# Reading a nanobody interface on RidA

The target is RidA, an enamine deaminase from Pseudomonadota that clears reactive metabolic intermediates.

Target sequence: MFDGYRAAFETYGFSPAVKSRGFLFISGQVGARPDGSAPDSVAEQTEWALKRVAELLRIAGLDLTDLVDVTSYHVDIETTLPEFMAVKKKFIQSPYPAWSIIGTSGLSRPELKVEIRAVAALRD

Starting nanobody: QVQLQESGGGLVQAGGSLRLSCAASGNPFDIYGMGWYRQAPGKEREFVAAILGDDFTDYADSVKGRFTISRDNAKNTVYLQMNSLKPEDTAVYYCASGFGEYWGQGTQVTVSS

Predicted structure:
């Protein structure tokens, strides 16, 4: 359990990641630095968010190829999605996980533009 | 509980070098992203450098090319190699972990002309 997420877990009742029944459920990862601040650009926020997903996978003995289901949330999607997609192509390769792309009016803080929630299959 | 301990600060001449260390203890999920921040007297704390995993690093423009952040996962330690130091780099340097939840107590860096 991550300490930043642990504090949020105690306040809002969630874990950073949960293993259950052959899957790893990864809570939404945002494009924030270790101080909680977010880069101004959507491309940089996307890179942070995807790298945070990748690190949670690595800690669980997995990598991005183990993803099976992903949902990404986008503030101002009409203007932010193109930058997101350009970065996503660098990280996510065939065979692709299932993926939903959702526009939203806001994330947990006003500077955040991207959040990525994911499920991975655990290895045997 | 995450505990962060900075070390390696001190007095150095302009143009010199210092290496800061931040030793972390805690659950691996708690310490996977770490960064360095600094605060000069009368100024707001500002971003210096961050590292996530083995190869994703980010730097403030003011330190690019002079500072290098690195990580020793076996020791749970993050380093900041500071070269070509300037008087403007004088500050208390802090390491942070998570999303701003954990901070060290800081180590003083003073760069004399």
């Amino acid at each position: 359990m991550f300490d930043g997420y642990r504090a949020a877990f105690e306040t809002y009742g969630f874990s950073p990641a949960v293993k259950s029944r052959g899957f790893l459920f990864i809570s939404g990862q945002v494009g924030a630095r270790p101080d909680g601040s977010a880069p101004d650009s959507v491309a940089e926020q996307t890179e942070w968010a995807l790298k945070r997903v990748a690190e949670l996978l690595r800690i669980a003995g997995l990598d991005l190829t183990d993803l099976v289901d992903v949902t990404s949330y986008h503030v101002d999607i009409e203007t932010t999605l193109p930058e997101f997609m350009a970065v996503k192509k660098k990280f996510i390769q065939s065979p692709y996980p299932a993926w939903s792309i959702i526009g939203t009016s806001g994330l947990s803080r006003p500077e955040l533009k991207v959040e990525i929630r994911a499920v991975a299959a655990l290895r045997d | 509980q995450v505990q962060l301990q900075e070390s390696g600060g001190g007095l150095v001449q302009a143009g010199g070098s210092l290496r800061l260390s931040c030793a972390a203890s805690g659950n691996p999920f708690d310490i996977y992203g770490m960064g360095w921040y600094r605060q000069a007297p009368g100024k707001e704390r500002e971003f210096v450098a961050a590292i996530l995993g083995d190869d994703f690093t980010d730097y403030a423009d003011s330190v690019k090319g002079r500072f290098t952040i690195s990580r020793d996962n076996a020791k749970n330690t993050v380093y900041l190699q500071m070269n070509s130091l300037k008087p403007e780099d004088t500050a208390v340097y802090y390491c942070a972990s998570g999303f701003g939840e954990y901070w060290g107590q800081g180590t003083q860096v003073t760069v004399s002309s």

Numbering is sequential along each chain, not by an antibody scheme. All structures and binding effects here are computed estimates that experiments would have to confirm.

The starting binder lays CDR1 and CDR2 against a target helix: Phe29 meets target Leu56 and Ile59, while Leu52 and Phe56 rest on target Trp48 and Lys51. CDR3 and framework residues Tyr37 and Trp103 meet the target loop around Pro34 and Asp35. Each trial mutates the running best, and its mutations carry forward only if it ranks higher.

## CDR3 and its neighbours

### Trial 1

Problem: In CDR3, Ser97 grazes target Pro34 and Glu101 rests on target Ala7. What does S97Y/E101D do?

Solution: It ranks far higher and becomes the running best. Tyr97 still only grazes the proline, and Asp101 has no steady contact. The pose shifts: binder Phe29 leaves target Ile59, while binder Ile31 gains target Tyr5, Pref and a backbone hydrogen bond to Arg52. The gain probably reflects this reseating.

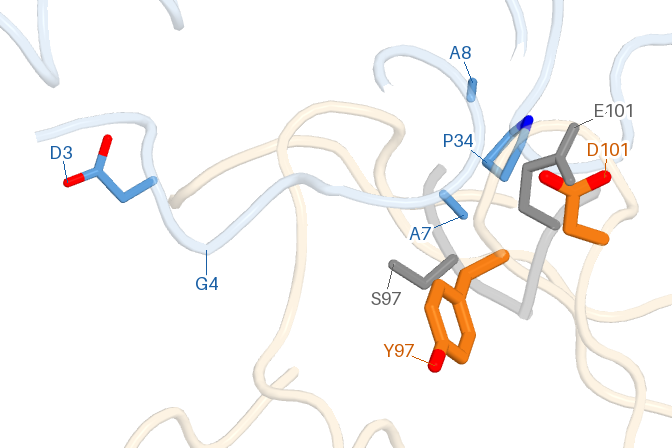
S97Y/E101D near target Ala7 and Pro34, with old side chains gray, new ones orange and target residues blue. These views use one predicted model apiece and draw its polar contacts as dashes; the text goes by what most predictions agree on, which may be fewer bonds.

### Trial 2

Problem: Tyr32 touches target Ala8 and Arg52, Leu52 lies along the helix, and Gly100 makes backbone hydrogen bonds with target Pro34 and Asp35. How does Y32F/L52F/G100F fare?

Solution: It ranks far lower, with no reliable pose. Rings at binder positions 52 and 100 may crowd the interface, though no mutation is isolated.

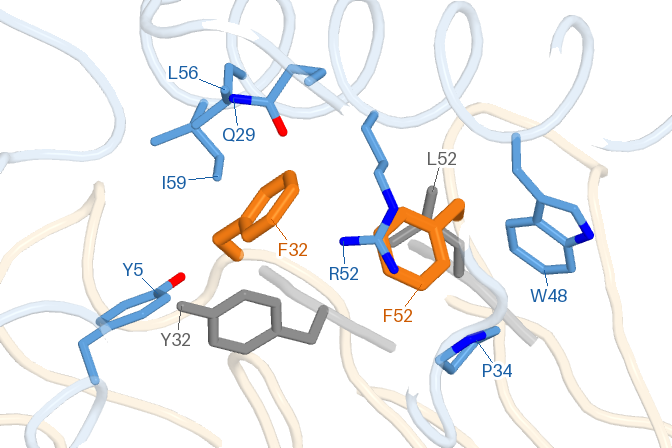
L52F and Y32F with target Trp48, Arg52 and Leu56.

### Trial 3

Problem: CDR1's Asp30 rests on target Tyr5, and Gly100 pairs with the target loop's backbone. What follows from D30S/G100Q?

Solution: The rank falls far lower. Ser30 only brushes target Gly4, Gln100 loses the backbone bonds, and binder Ile31 leaves target Pro16. The pairing may need glycine's small size and flexibility.

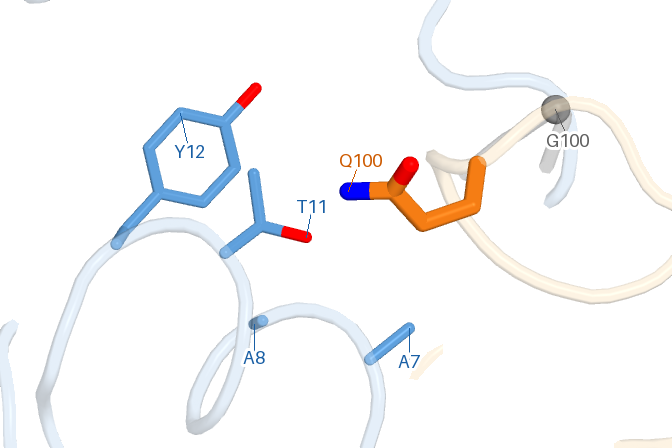
G100Q near target Ala7, Ala8 and Tyr12, with the old binder laid onto the new pose.

## CDR1 and CDR2 along the helix

### Trial 4

Problem: Leu52 contacts target Trp48, Lys51, Arg52 and Glu55, while Asp55 skims target Lys51. Where does L52I/D55E land?

Solution: Far lower, without a dependable pose. Both mutations preserve chemical character, which suggests that shape matters here.

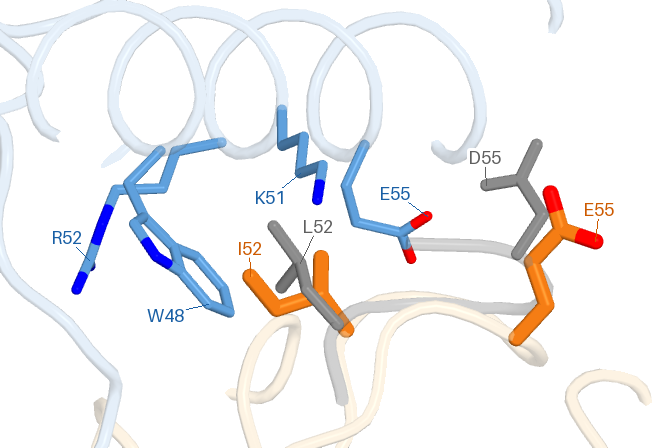
L52I/D55E with target Trp48, Lys51 and Glu55.

### Trial 5

Problem: Tyr32 rests on target Ala8 and hydrogen-bonds through its backbone to target Arg52; Gly33 grazes target Pro34 and Arg52. What comes of Y32E/G33E?

Solution: The design ranks lower. Glu32 meets target Leu56, and Glu33 touches target Pro34 and forms a salt bridge with target Arg52. But the pose shifts and binder Ile31 loses the contacts gained in trial 1, a loss that may outweigh the new charge pair.

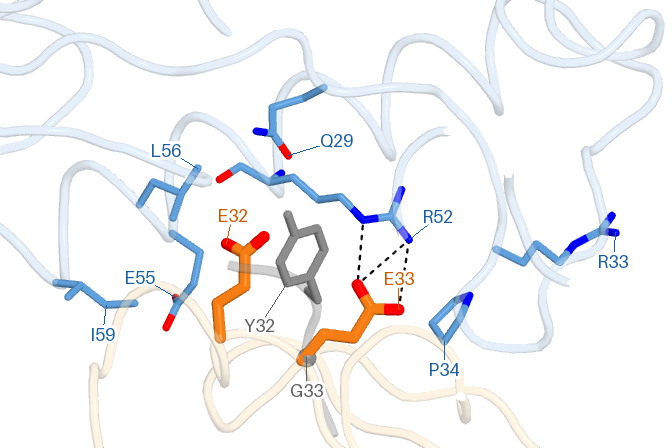
Y32E/G33E near target Pro34, Arg52 and Leu56, with the old binder laid onto the new pose.

### Trial 6

Problem: Gly33 sits near target Pro34, Phe56 covers target Glu47, Trp48 and Lys51, and Phe99 lies between the target loop and Arg52. How does G33F/F56Y/F99Q compare?

Solution: It ranks far lower and finds no convincing pose. Added bulk at binder position 33 or the lost ring at 99 could be responsible.

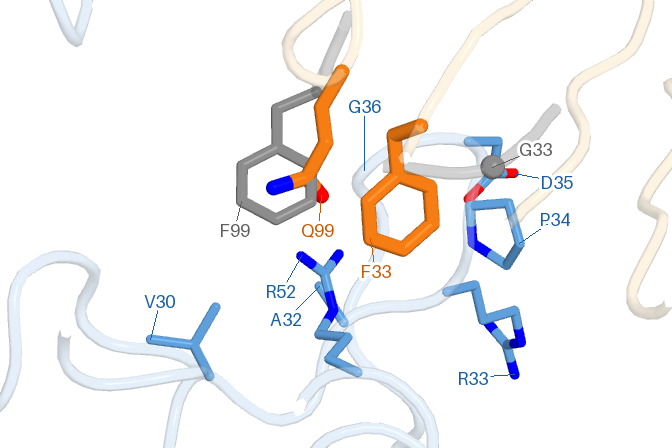
F99Q and G33F with target Ala32, Pro34 and Arg52.

### Trial 7

Problem: Tyr32 touches target Ala8 and Arg52, and Met34 brushes target Pro34. Asp58 forms a salt bridge with target Arg33 and a hydrogen bond with Trp48, close to the like-charged Glu44. What about Y32E/M34F/D58Y?

Solution: This ranks far lower, with the pose unresolved. Tyrosine removes a possible repulsion but also the carboxylate behind those bonds, which may be part of the cost.

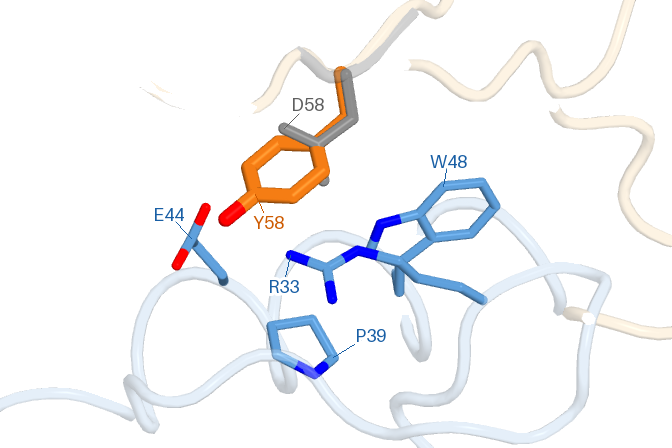
D58Y near target Arg33, Glu44 and Trp48, with the variant laid onto the earlier pose.

### Trial 8

Problem: Phe29 now has no steady contact, while Leu52 spans target Trp48 to Glu55. What does F29V/L52I bring?

Solution: A far lower rank. Val29 reaches target Tyr5 and binder Tyr32 settles against target Arg52, but Ile52 loses target Glu55. Isoleucine branches nearer the backbone and may fit less well, as trial 4 also suggests, though neither trial tests it alone.

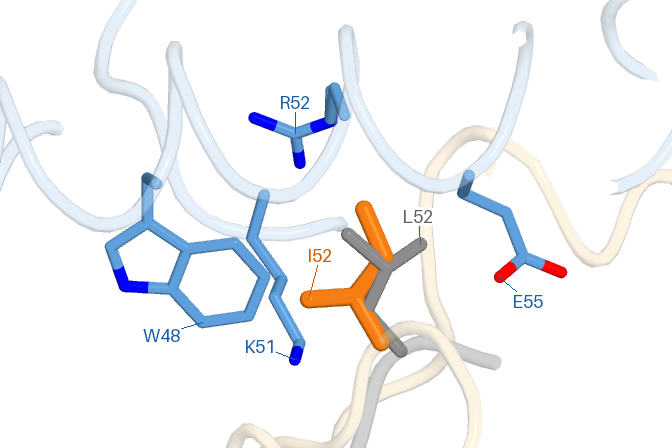
L52I with target Trp48, Lys51, Arg52 and Glu55.

### Trial 9

Problem: Leu52 lies on the helix, Tyr97 grazes target Pro34, and Phe99 nestles among target Val30, Ala32, Pro34, Gly36 and Arg52. How does L52N/Y97D/F99Y rank?

Solution: Far lower, and no pose is trustworthy. All three add polarity, which may be costly where water is excluded.

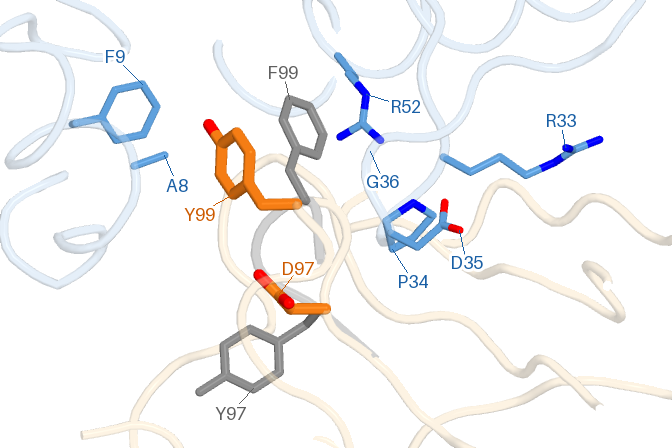
F99Y and Y97D near target Pro34 and Arg52, with the variant laid onto the earlier pose.

### Trial 10

Problem: Asp55 skims target Lys51, and Phe56 covers target Glu47, Trp48 and Lys51. What happens with D55L/F56Y?

Solution: The variant ranks far lower and lacks a reliable pose. Leucine gives up a charge near the lysine and tyrosine adds a hydroxyl to a packed ring; either could matter.

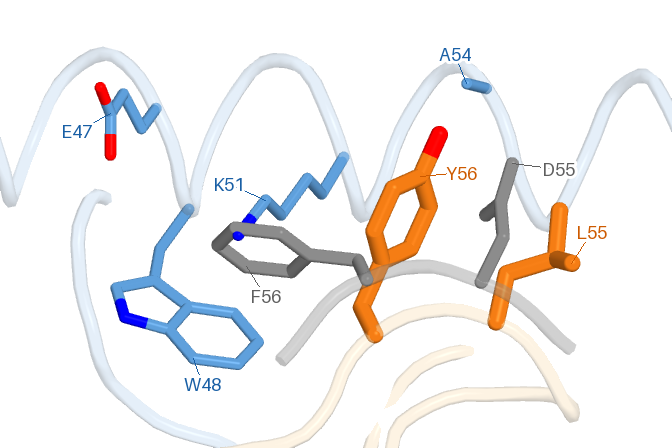
D55L/F56Y with target Glu47, Trp48 and Lys51.

## CDR1, CDR3 and the target's loops

### Trial 11

Problem: Tyr32 touches target Ala8 and Arg52, Met34 brushes target Pro34, and Asp101 has no steady partner. What does Y32D/M34R/D101E do?

Solution: It ranks higher and becomes the running best. Asp32 keeps the backbone bond to target Arg52 and adds a salt bridge with target Arg6. Arg34 only grazes the proline, and Glu101 returns to target Ala7. Binder Ile31 gains target Ile59 but loses its hydrogen bond, and binder Phe99 stops packing against target Pro34. The salt bridge may help, but it is not isolated, and the glutamate variants at 32 ranked lower.

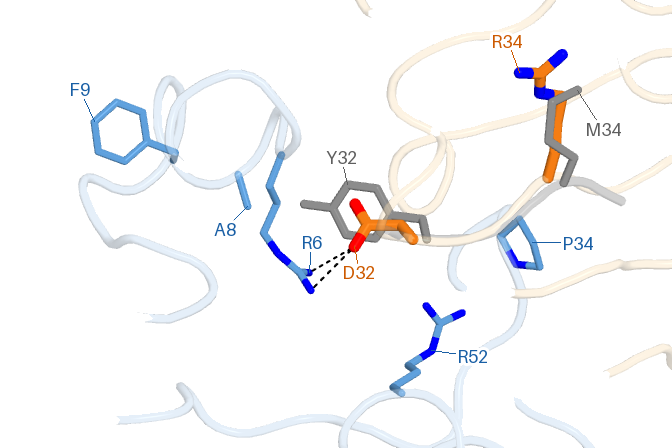
Y32D and M34R with target Arg6, Pro34 and Arg52.

### Trial 12

Problem: Gly98 grazes target Pro34, while Phe99 hydrogen-bonds to that residue's backbone and touches target Arg6, Val30, Ala32, Gly36 and Arg52. Where does G98K/F99N land?

Solution: It ranks far lower, with no credible pose. Asparagine probably cannot replace the ring's packing, and lysine may crowd the loop.

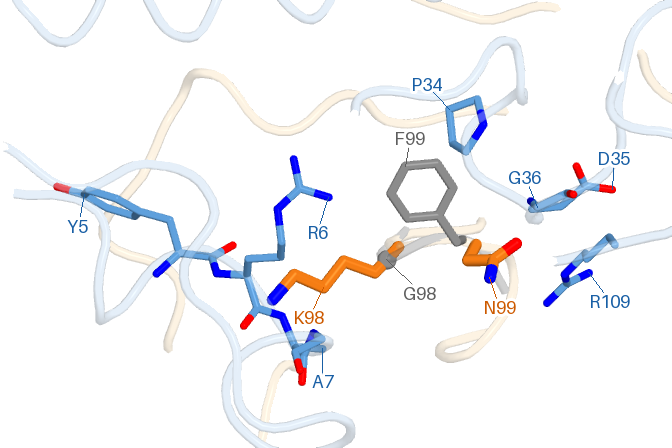
G98K/F99N near target Arg6, Pro34 and Gly36, with the variant laid onto the earlier pose.

### Trial 13

Problem: Asp32 pairs with target Arg6, and Gly100 with the backbone of target Pro34 and Asp35. What results from D32L/G100P?

Solution: The rank is far lower and the pose uncertain. Leucine cannot form a salt bridge and proline has no backbone NH to donate, so both interactions are plausibly disrupted.

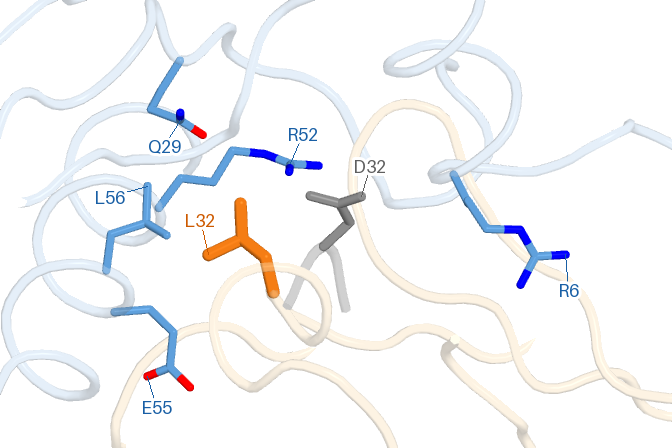
D32L with target Arg6, Arg52 and Leu56.

### Trial 14

Problem: Asp58 bonds with target Arg33 and Trp48, and Phe99 sits between the target loop and Arg52. How does D58W/F99D fare?

Solution: Far lower, with no settled pose. Even beside an arginine, aspartate seems a poor substitute for the ring, though tryptophan's bulk could also be responsible.

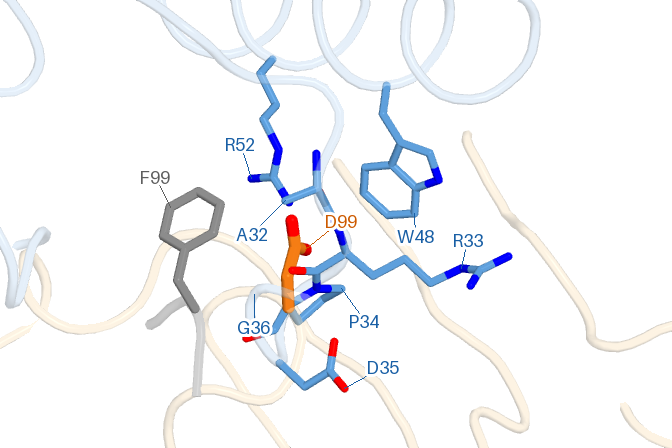
F99D near target Ala32, Pro34 and Arg52, with the variant laid onto the earlier pose.

### Trial 15

Problem: Asp32 pairs with target Arg6, Leu52 lies on the helix, and Gly100 hugs the target loop. What follows from D32N/L52F/G100Y?

Solution: The design ranks far lower, without a dependable pose. As in trial 2, rings at 52 and 100 may not fit, and here a charge is lost too.

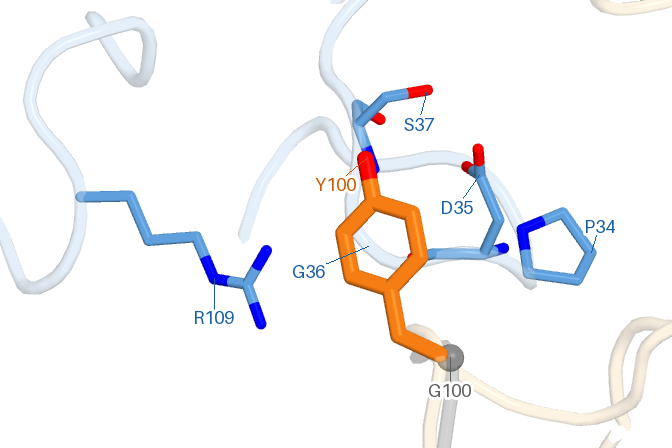
G100Y near target Pro34, Asp35 and Gly36, with the variant laid onto the earlier pose.

### Trial 16

Problem: CDR1's Asn27 rests on target Tyr5, and Tyr97 skims target Tyr5, Arg6 and Pro34. How does N27E/Y97S compare?

Solution: It ranks higher, becoming the running best. Glu27 only brushes target Arg6, Ser97 grazes target Pro34, and binder Asp58 loses its salt bridge with target Arg33. These contacts do not explain the gain.

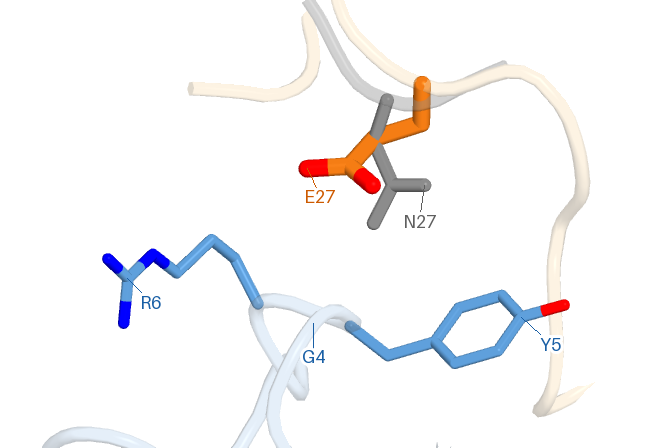
N27E with target Gly4, Tyr5 and Arg6.

### Trial 17

Problem: Glu27 brushes target Arg6, and Phe99 touches target Ala32, Gly36 and Arg52. What does E27S/F99I do?

Solution: It ranks lower. Ser27 skims target Gly4. Ile99 keeps target Gly36 and the backbone bond to Pro34 but loses Ala32 and Arg52. Binder Asp55 gains a salt bridge with target Lys51, while binder Asp58 leaves target Trp48 and Gly100 loses its bond to target Asp35. Isoleucine probably fills the ring's space incompletely.

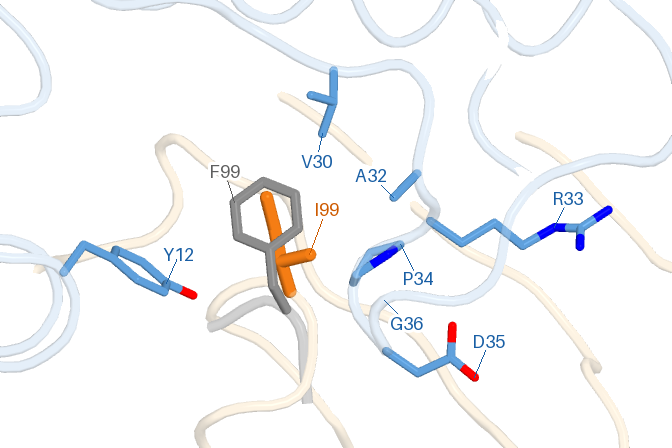
F99I with target Ala32, Pro34 and Gly36.

## The whole interface

The overall best comes from trial 16. It ranks far higher than the start and has a confidently predicted interface. Positions 97 and 101 have reverted, leaving N27E/Y32D/M34R.

Final nanobody: QVQLQESGGGLVQAGGSLRLSCAASGEPFDIDGRGWYRQAPGKEREFVAAILGDDFTDYADSVKGRFTISRDNAKNTVYLQMNSLKPEDTAVYYCASGFGEYWGQGTQVTVSS

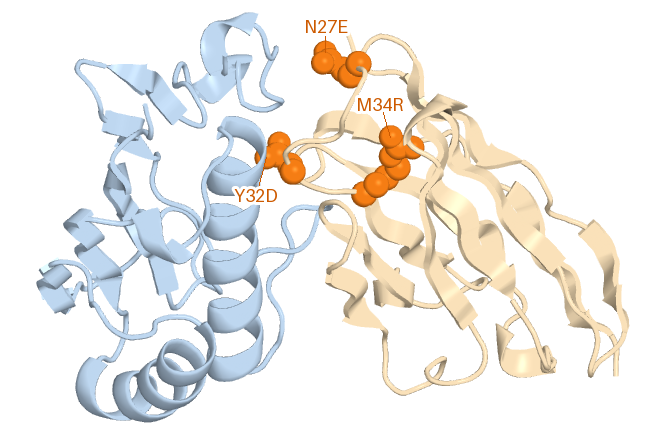
The final complex, with the target pale blue, the binder pale orange and side chains that differ from the start as orange spheres.

What does this target want? The predictions favor nonpolar side chains along its helix: binder Leu52 and Phe56 over target Trp48 and Lys51, and binder Ile31 against target Phe2, Pro16, Leu56 and Ile59. At the target's Pro34–Asp35 loop, they favor a phenyl ring at binder position 99 and glycine at 100 for backbone pairing, with binder Tyr37 and Trp103 on target Asp35. Binder Asp58 supplies a hydrogen bond to target Trp48. Aspartate also suits binder position 32, although only its backbone bond to target Arg52 persists in the final model.

The predictions discourage bulk at binder positions 33, 58 and 100, polar replacements at 99, reshaping Leu52, and salt bridges gained at the expense of packing. Because every trial combines mutations, each preference remains an inference.